Nanobody design against a DUF433 domain-containing protein from Acidobacteriota

Target sequence: MQVRGKNSVRGDSMVNMETIDWSECPLVEVKPGVQSGSPVLRGTRMPVNAIVDNFDYGLSAAEIAEQFEIAPEQVKAILTYAKSHRLAHPAR

Starting nanobody (numbered sequentially, not by an antibody scheme): QVQLVESGGGLVQAGGSLRLSCAASGFIYNIRMMAWYRQAPGKEREWVAAIYNKRGRTRYADSVKGRFTISRDNAKNTVYLQMNSLKPEDTAVYYCNVFVRLSPRNYEEYWGQGTQVTVSA

The predicted pose of the binder on its target:
């Protein structure tokens, strides 16, 4: 089982299963030892679920790109994938 | 490595107020976001509020809008949650969360140990 949110609270590192299946997203990778195996933007340690969470908190794609210093096109691509995946395989 | 210490929780009557604090210590460059979450017994942890590095933007869950205010003191790397008009439904363990950028390609997320808030009728 992958551990997320390392360092401070052990229980919080064992987060619930994601509602989005990232396995077919070309911008996303899962690597042993990176973010406890959580999905990240390819070539980085940036958790893609942080992008989706902040969108759900009410930030626009542009605001996410600004706040986290991520290329805006990558933010948009991640959010588009998340929306399409939820529609094709509704989170449950 | 960053350590987070929450404080300010306690027992309060409905309608009352509390102010939570979360102090970040250790290597603390480039905090991008600080947030509060809460978890009541038998429930899933839920997001409460976030404050962002640039322009001091804030966001709130609908259940707390107008009652809770998130703020920060950048000099102390401390985030606060002012909780007013408290309801029994606000009873939970409150967790501090920070999201740190260590390099262009390296991000880390840290969580505090939690502080109990109990609101009695």
């Amino acid at each position: 089982m992958q551990v997320r949110g390392k360092n401070s609270v052990r229980g919080d590192s064992m987060v619930n299963m994601e509602t989005i299946d990232w396995s077919e997203c070309p911008l996303v990778e899962v690597k042993p030892g990176v973010q406890s195996g959580s999905p990240v933007l390819r070539g980085t340690r940036m958790p893609v679920n942080a992008i989706v969470d902040n969108f759900d908190y009410g930030l626009s794609a542009a605001e996410i790109a600004e706040q986290f210093e991520i290329a805006p096109e990558q933010v948009k691509a991640i959010l588009t994938y998340a929306k399409s995946h939820r529609l094709a395989h509704p989170a449950r | 490595q960053v350590q987070l210490v929450e404080s300010g929780g306690g027992l309060v009557q409905a309608g009352g107020s509390l102010r939570l604090s979360c102090a970040a210590s250790g290597f603390i460059y480039n905090i991008r976001m600080m947030a509060w979450y809460r978890q009541a017994p038998g429930k899933e942890r839920e997001w409460v509020a976030a404050i962002y590095n640039k322009r001091g933007r804030t966001r709130y869950a609908d259940s707390v809008k107008g009652r809770f205010t998130i703020s920060r003191d950048n000099a102390k790397n401390t985030v606060y949650l002012q909780m007013n008009s408290l309801k029994p439904e606000d009873t939970a363990v409150y967790y501090c969360n920070v999201f740190v950028r260590l390099s262009p390609r390296n991000y880390e997320e840290y969580w505090g140990q939690g502080t109990q808030v109990t609101v009695s009728a």

All structures and changes in binding described here were computed, not measured.

1. When introduced into this binder, F99->H/R101->P was predicted to impair binding severely. In CDR3, F99 had packed against target M46, P47, A50 and F68, and R101 had formed a salt bridge with target E69. The variant could not be placed reliably on the target. Histidine may have been too polar for that hydrophobic patch, or proline may have distorted the loop.

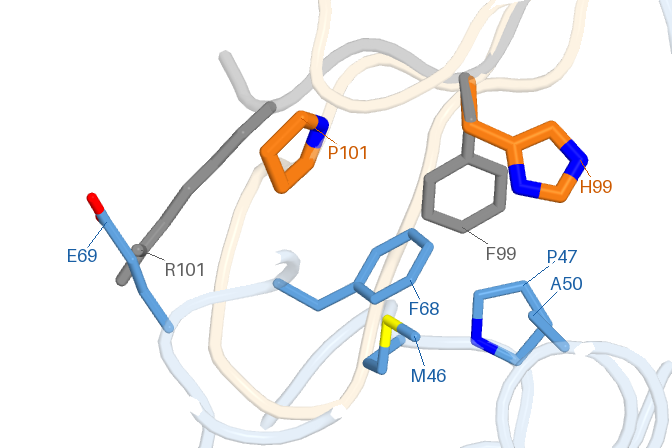
F99->H/R101->P laid onto the parent's pose near target M46, P47, A50, F68 and E69, with old side chains gray, new ones orange and target residues blue. These views use one predicted model apiece and draw its polar contacts as dashes; only those that persist from model to model count as bonds in the text.

2. In comparison to the parent sequence, the binder carrying R57->H/R59->W showed a large loss of predicted affinity. Both CDR2 arginines had formed salt bridges with target E63, and R59 had also lain against target Y57, G58 and L59. No dependable complex emerged. Removing both charges beside an acidic residue was a plausible cause, as was the bulk of tryptophan.

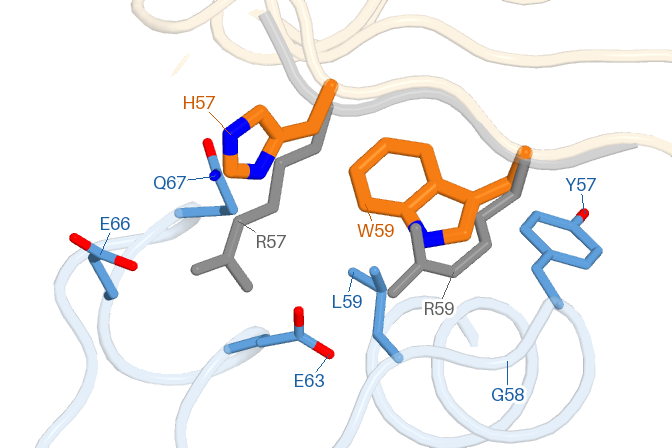
R57->H/R59->W laid onto the parent's pose near target Y57, G58, L59 and E63.

3. After R59->Y/R105->L, computed affinity fell far below that of the parent sequence, and the binding mode became uncertain. R105, in CDR3, had touched target T44 and hydrogen-bonded to the backbone of G43 and, through its own backbone, to that of R45. Leucine could in principle have kept the backbone pairing, so a second aromatic ring at binder position 59 was a possible culprit.

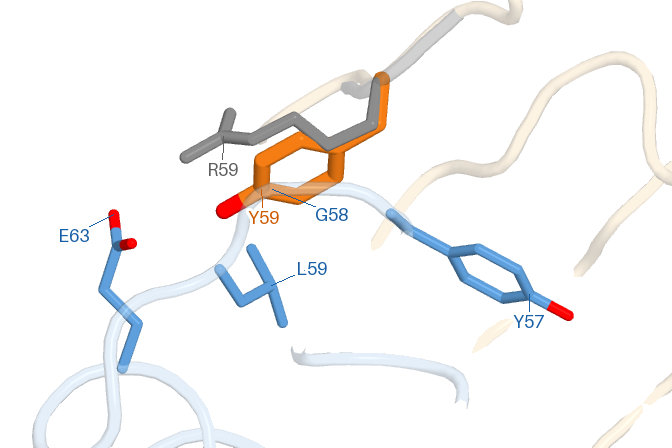
R59->Y laid onto the parent's pose beside target Y57, G58, L59 and E63.

4. Introducing Y52->A/R105->W was predicted to weaken binding greatly. Y52, in CDR2, had hydrogen-bonded to target N54 and packed against N54, L59, Q67 and F68. The model found no convincing placement for the variant. Alanine lacked both the ring and the hydroxyl and probably left a gap, although tryptophan at 105 may have contributed.

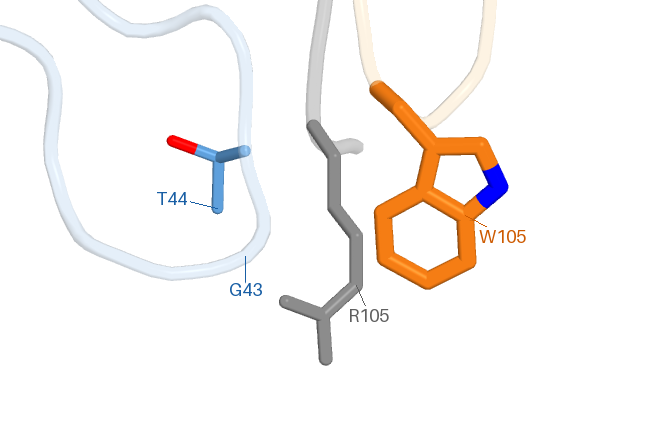
R105->W beside target G43 and T44.

5. Relative to the parent sequence, the binder with Y52->D/E108->D lost much of its predicted affinity and had no well-defined position on the target. Aspartate at 52 replaced a ring with a short, charged group, likely a poor partner for target L59 and F68. E108, in CDR3, had formed a salt bridge with target R45, and aspartate kept that charge with less reach.

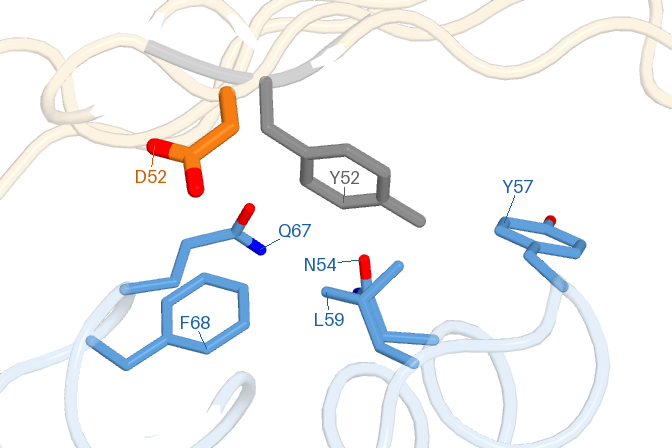
Y52->D among target N54, Y57, L59, Q67 and F68.

6. After R32->K/K54->I, the binder gained predicted affinity over the parent sequence. In CDR1, K32 kept the arginine's packing on target F68 and its salt bridge with E69. In CDR2, I54 gave up the lysine's salt bridge with E69 but still packed on target E66 and Q67 and hydrogen-bonded to Q67 through its backbone, suggesting that this position needed no charge. Binder N53 gained a hydrogen bond to target Q67, and binder R57 a salt bridge with E66. Binder M33 and Y52 lost contact with target F68, and R105 lost its bond to G43. These exchanges did not clearly explain the gain. Both mutations were carried forward.

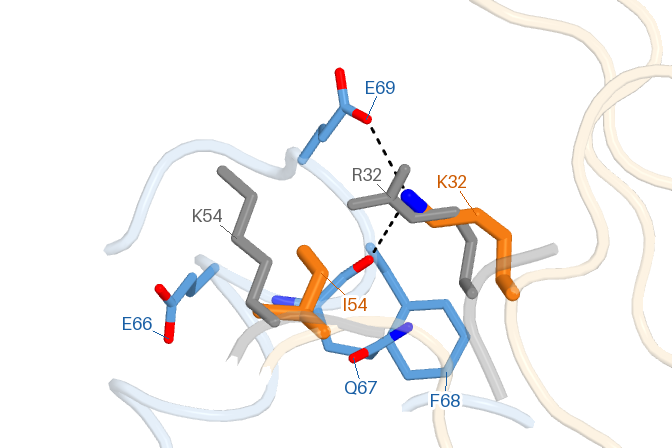
R32->K/K54->I beside target E66, Q67, F68 and E69.

7. When introduced into the new parent sequence, Y52->S/R57->Y sharply impaired modelled binding, leaving no reliable complex. Serine retained a hydroxyl but was probably too short to reproduce the contacts of Y52 with target N54, L59 and Q67. Tyrosine at 57 could not replace the arginine's salt bridges with target E63 and E66.

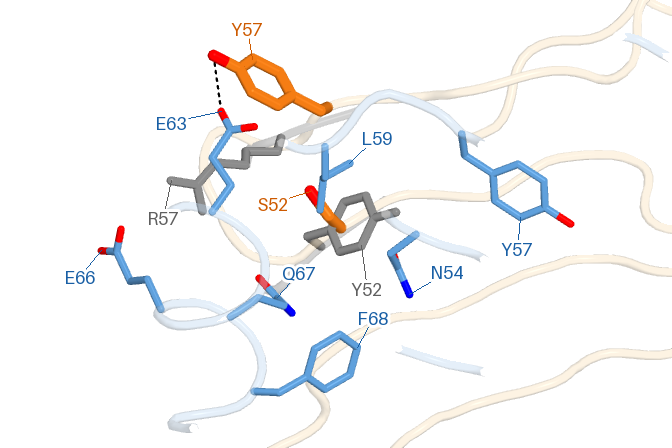
Y52->S/R57->Y near target N54, L59, E63, E66 and Q67.

8. Compared with the parent sequence, the binder carrying Y52->R/Y107->W showed a steep drop in predicted affinity. Y107, in CDR3, had packed on target M46 and F68, hydrogen-bonded to the F68 backbone and bonded to Q35 through its own backbone. The variant's placement was unresolved. Tryptophan may have been too large there, while arginine at 52 offered length without the aromatic ring.

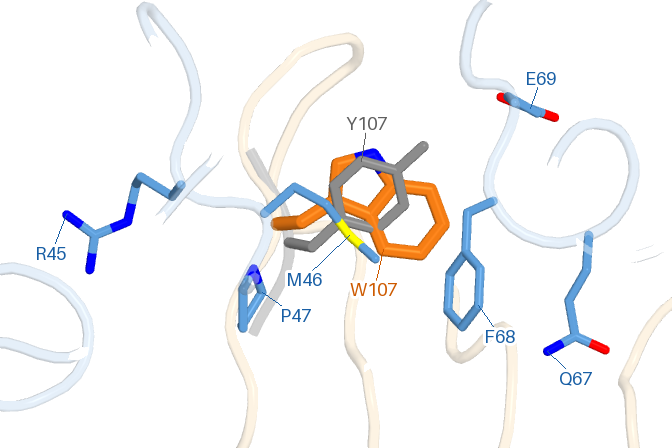
Y107->W near target M46, P47, F68 and E69.

9. After R59->W/Y107->F, the binder was expected to bind far more weakly than the parent sequence, and no credible arrangement was found. Phenylalanine kept the ring that had faced target M46 and F68 and removed only the hydroxyl. Tryptophan was the more drastic change, and this third loss with an aromatic at binder position 59 suggested a poor fit against target Y57 and L59.

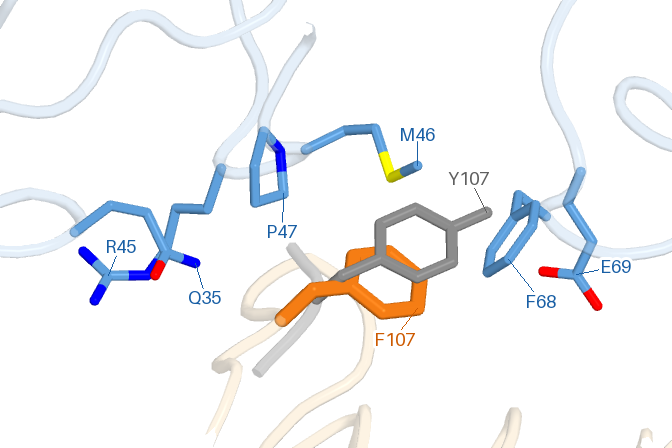
Y107->F near target Q35, M46, P47 and F68.

10. Placed in this binder, K32->L/Y52->D was predicted to impair binding heavily. Leucine could not maintain the salt bridge from K32 to target E69, and aspartate again removed the ring facing target N54, L59 and Q67. With no trustworthy model of the complex, the two effects could not be separated.

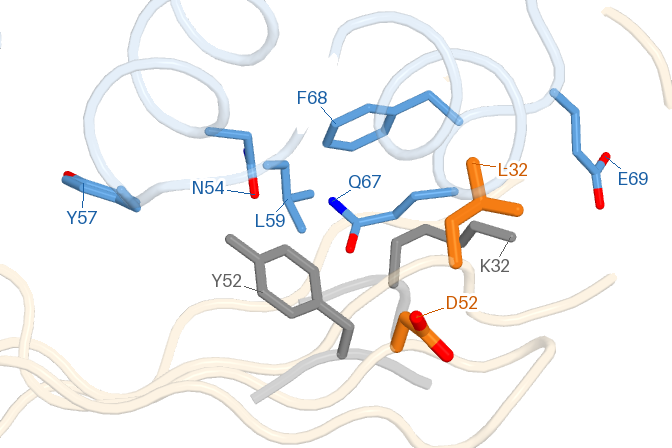
K32->L/Y52->D near target N54, L59, Q67, F68 and E69.

11. In comparison to the parent sequence, the binder carrying Y107->R/E108->D showed a large computed loss of affinity and could not be positioned with confidence. Arginine put a positive charge where a ring had rested on target M46 and F68, close to the target's own R45, which was probably unfavorable. The shorter acid at 108 may also have reached that arginine less easily.

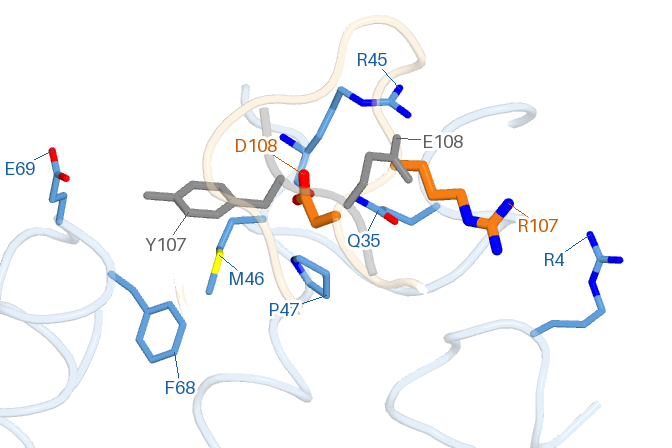
Y107->R/E108->D laid onto the parent's pose near target Q35, R45, M46 and F68.

12. After R59->V/R105->Y, predicted affinity rose above that of the parent sequence. V59 still packed on target Y57 and L59 but gave up the salt bridge with E63 and the hydrogen bond to the G58 backbone, a bond that binder R57 took over. Y105 kept the backbone pairing with target R45, with no steady packing on T44 at this stage. Binder M33 and Y52 regained contact with target F68, while K32 and N53 lost their hydrogen bonds to Q67. A compact hydrophobic residue may have suited position 59 where rings had not, but neither mutation was tested alone. Both were kept.

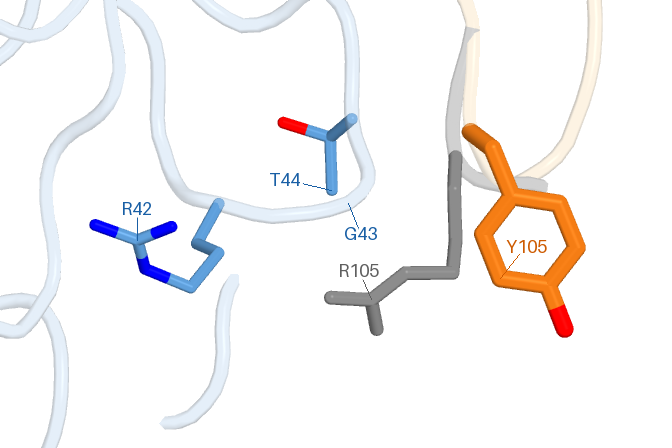
R105->Y beside target R42, G43 and T44.

13. When introduced into this binder, V59->A/Y107->K was predicted to reduce binding drastically, and no settled complex resulted. Alanine offered less surface than valine to target Y57 and L59. Lysine, like arginine before it, replaced the ring on target M46 and F68 with a flexible, charged chain. Either change could have undone hydrophobic packing.

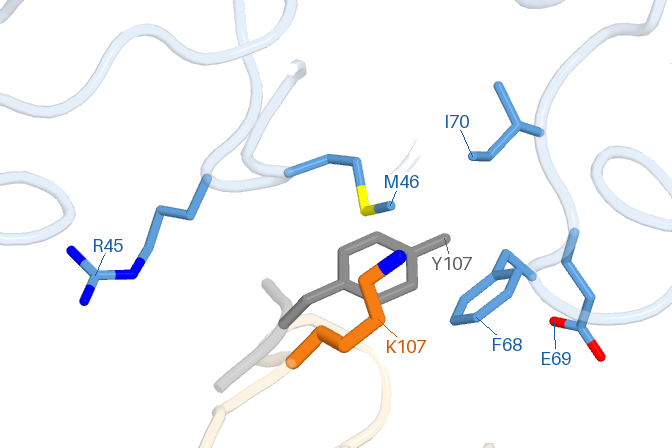
Y107->K laid onto the parent's pose near target R45, M46, F68 and E69.

14. Against the parent sequence, the binder carrying R101->S/P104->R showed a gain in predicted affinity. Within CDR3, S101 lost the arginine's salt bridge with target E69 and made no lasting contact. R104 hydrogen-bonded to the E69 backbone, where the proline had contributed no steady contact, and binder Y105 gained packing on target Q74. Moving the positive charge and removing the proline may have let the loop settle more closely. Both mutations entered the parent sequence.

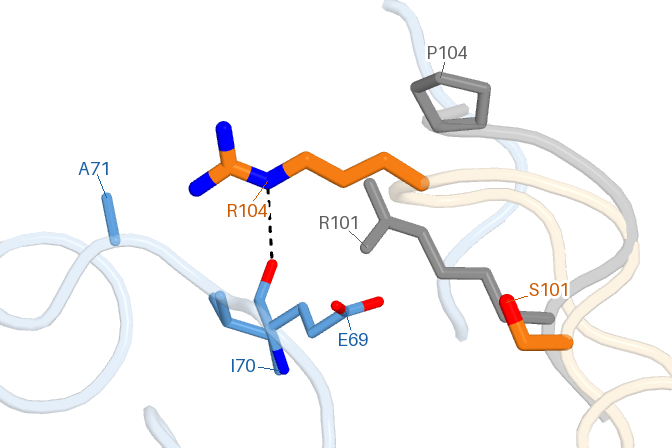
R101->S/P104->R near target E69, I70 and A71.

15. After R104->M/E109->D, predicted affinity was about level with that of the parent sequence, which was retained. M104 lost the hydrogen bond to the backbone of target E69, and D109, also in CDR3, only grazed target R10, as the glutamate had. The binder shifted, bringing its F99 onto target M46 and its W111 onto V9. These contacts may have offset the lost bond, or that bond may have mattered little.

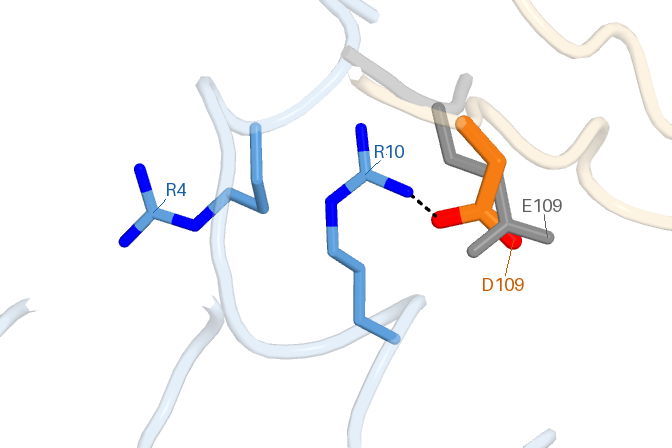
E109->D near target R4 and R10.

16. Introducing N53->K/L102->P had essentially no effect on predicted binding, and the mutations were not kept. In CDR2, K53 hydrogen-bonded through its backbone to target Q67, which the asparagine had only brushed. CDR3 position 102 made no steady contact as leucine or proline. Binder F99 gained packing on target M46, while Y105 lost a backbone bond to M46 and E108 lost its salt bridge with target R45.

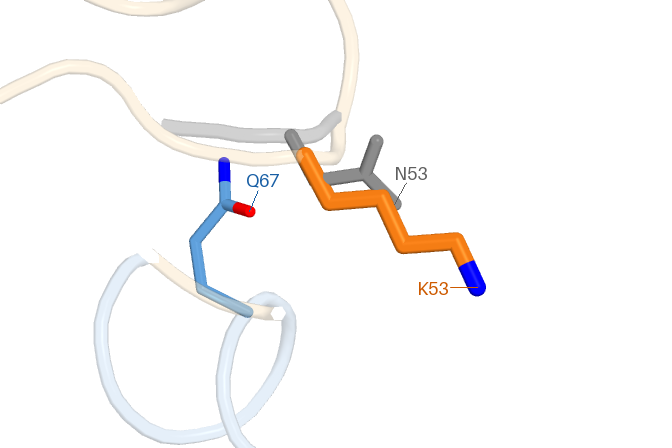
N53->K beside target Q67.

17. In comparison to the parent sequence, the binder carrying L102->P/Y107->F showed about the same predicted affinity and was not carried forward. P102 again made no steady contact. F107 lost the hydrogen bond to the backbone of target F68 but kept its packing on M46 and F68 and its backbone bond to Q35, and added packing on P47. Binder E108 again lost its salt bridge. The ring at 107 thus seemed to matter more than the hydroxyl, which pointed to R59->W as the likelier problem in variant 9, although the parent sequence had changed since.

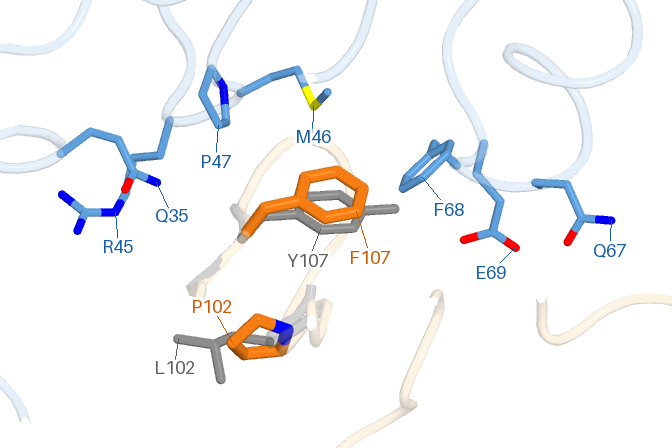
L102->P/Y107->F near target Q35, M46, P47 and F68.

The best design was variant 14, which carried R32->K/K54->I/R59->V/R101->S/P104->R/R105->Y. It was predicted to bind far better than the starting nanobody, with a confidently modelled interface.

Final sequence: QVQLVESGGGLVQAGGSLRLSCAASGFIYNIKMMAWYRQAPGKEREWVAAIYNIRGRTVYADSVKGRFTISRDNAKNTVYLQMNSLKPEDTAVYYCNVFVSLSRYNYEEYWGQGTQVTVSA

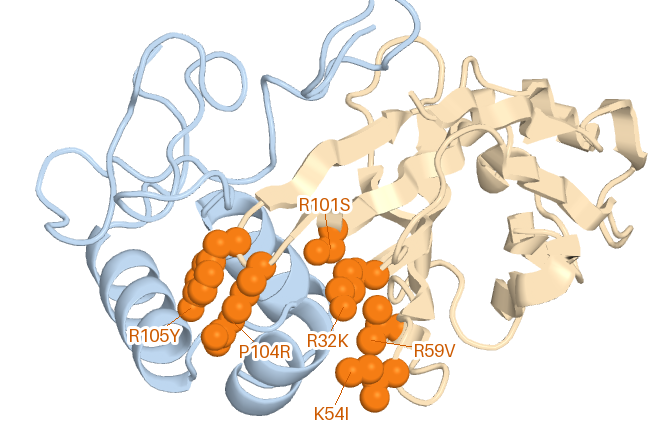
The whole final complex, with the target pale blue, the binder pale orange and the side chains that differ from the start as orange spheres.

The predictions favored aromatic residues on the target's hydrophobic surface. Binder F99 covered target P47, A50 and F68, Y52 lay against N54, L59, Q67 and F68, and position 107 accepted tyrosine or phenylalanine against M46 and F68. In the final model, binder Y105 packed on target L41, T44, I70 and Q74 and paired with the backbone of R45 and M46. Target Y57 was met by the binder's framework residues Y37 and W47 and by a compact valine at 59. Isoleucine suited binder position 54, against target E66 and Q67.

Along the target's acidic stretch, the favored design kept positive side chains, with binder R57 at E63, R55 at E66 and K32 at E69. The original salt bridges from binder positions 54, 59 and 101 appeared dispensable, as did the one from E108 and the hydrogen bond from R104.

The predictions disfavored replacing binder Y52, large rings at 59, positive charges at 107, and the variants that lost F99, R57 or the positive charge at 32. Every mutation came with a partner, so these preferences were inferred from pairs and were best supported where the pattern recurred, as at positions 52 and 59.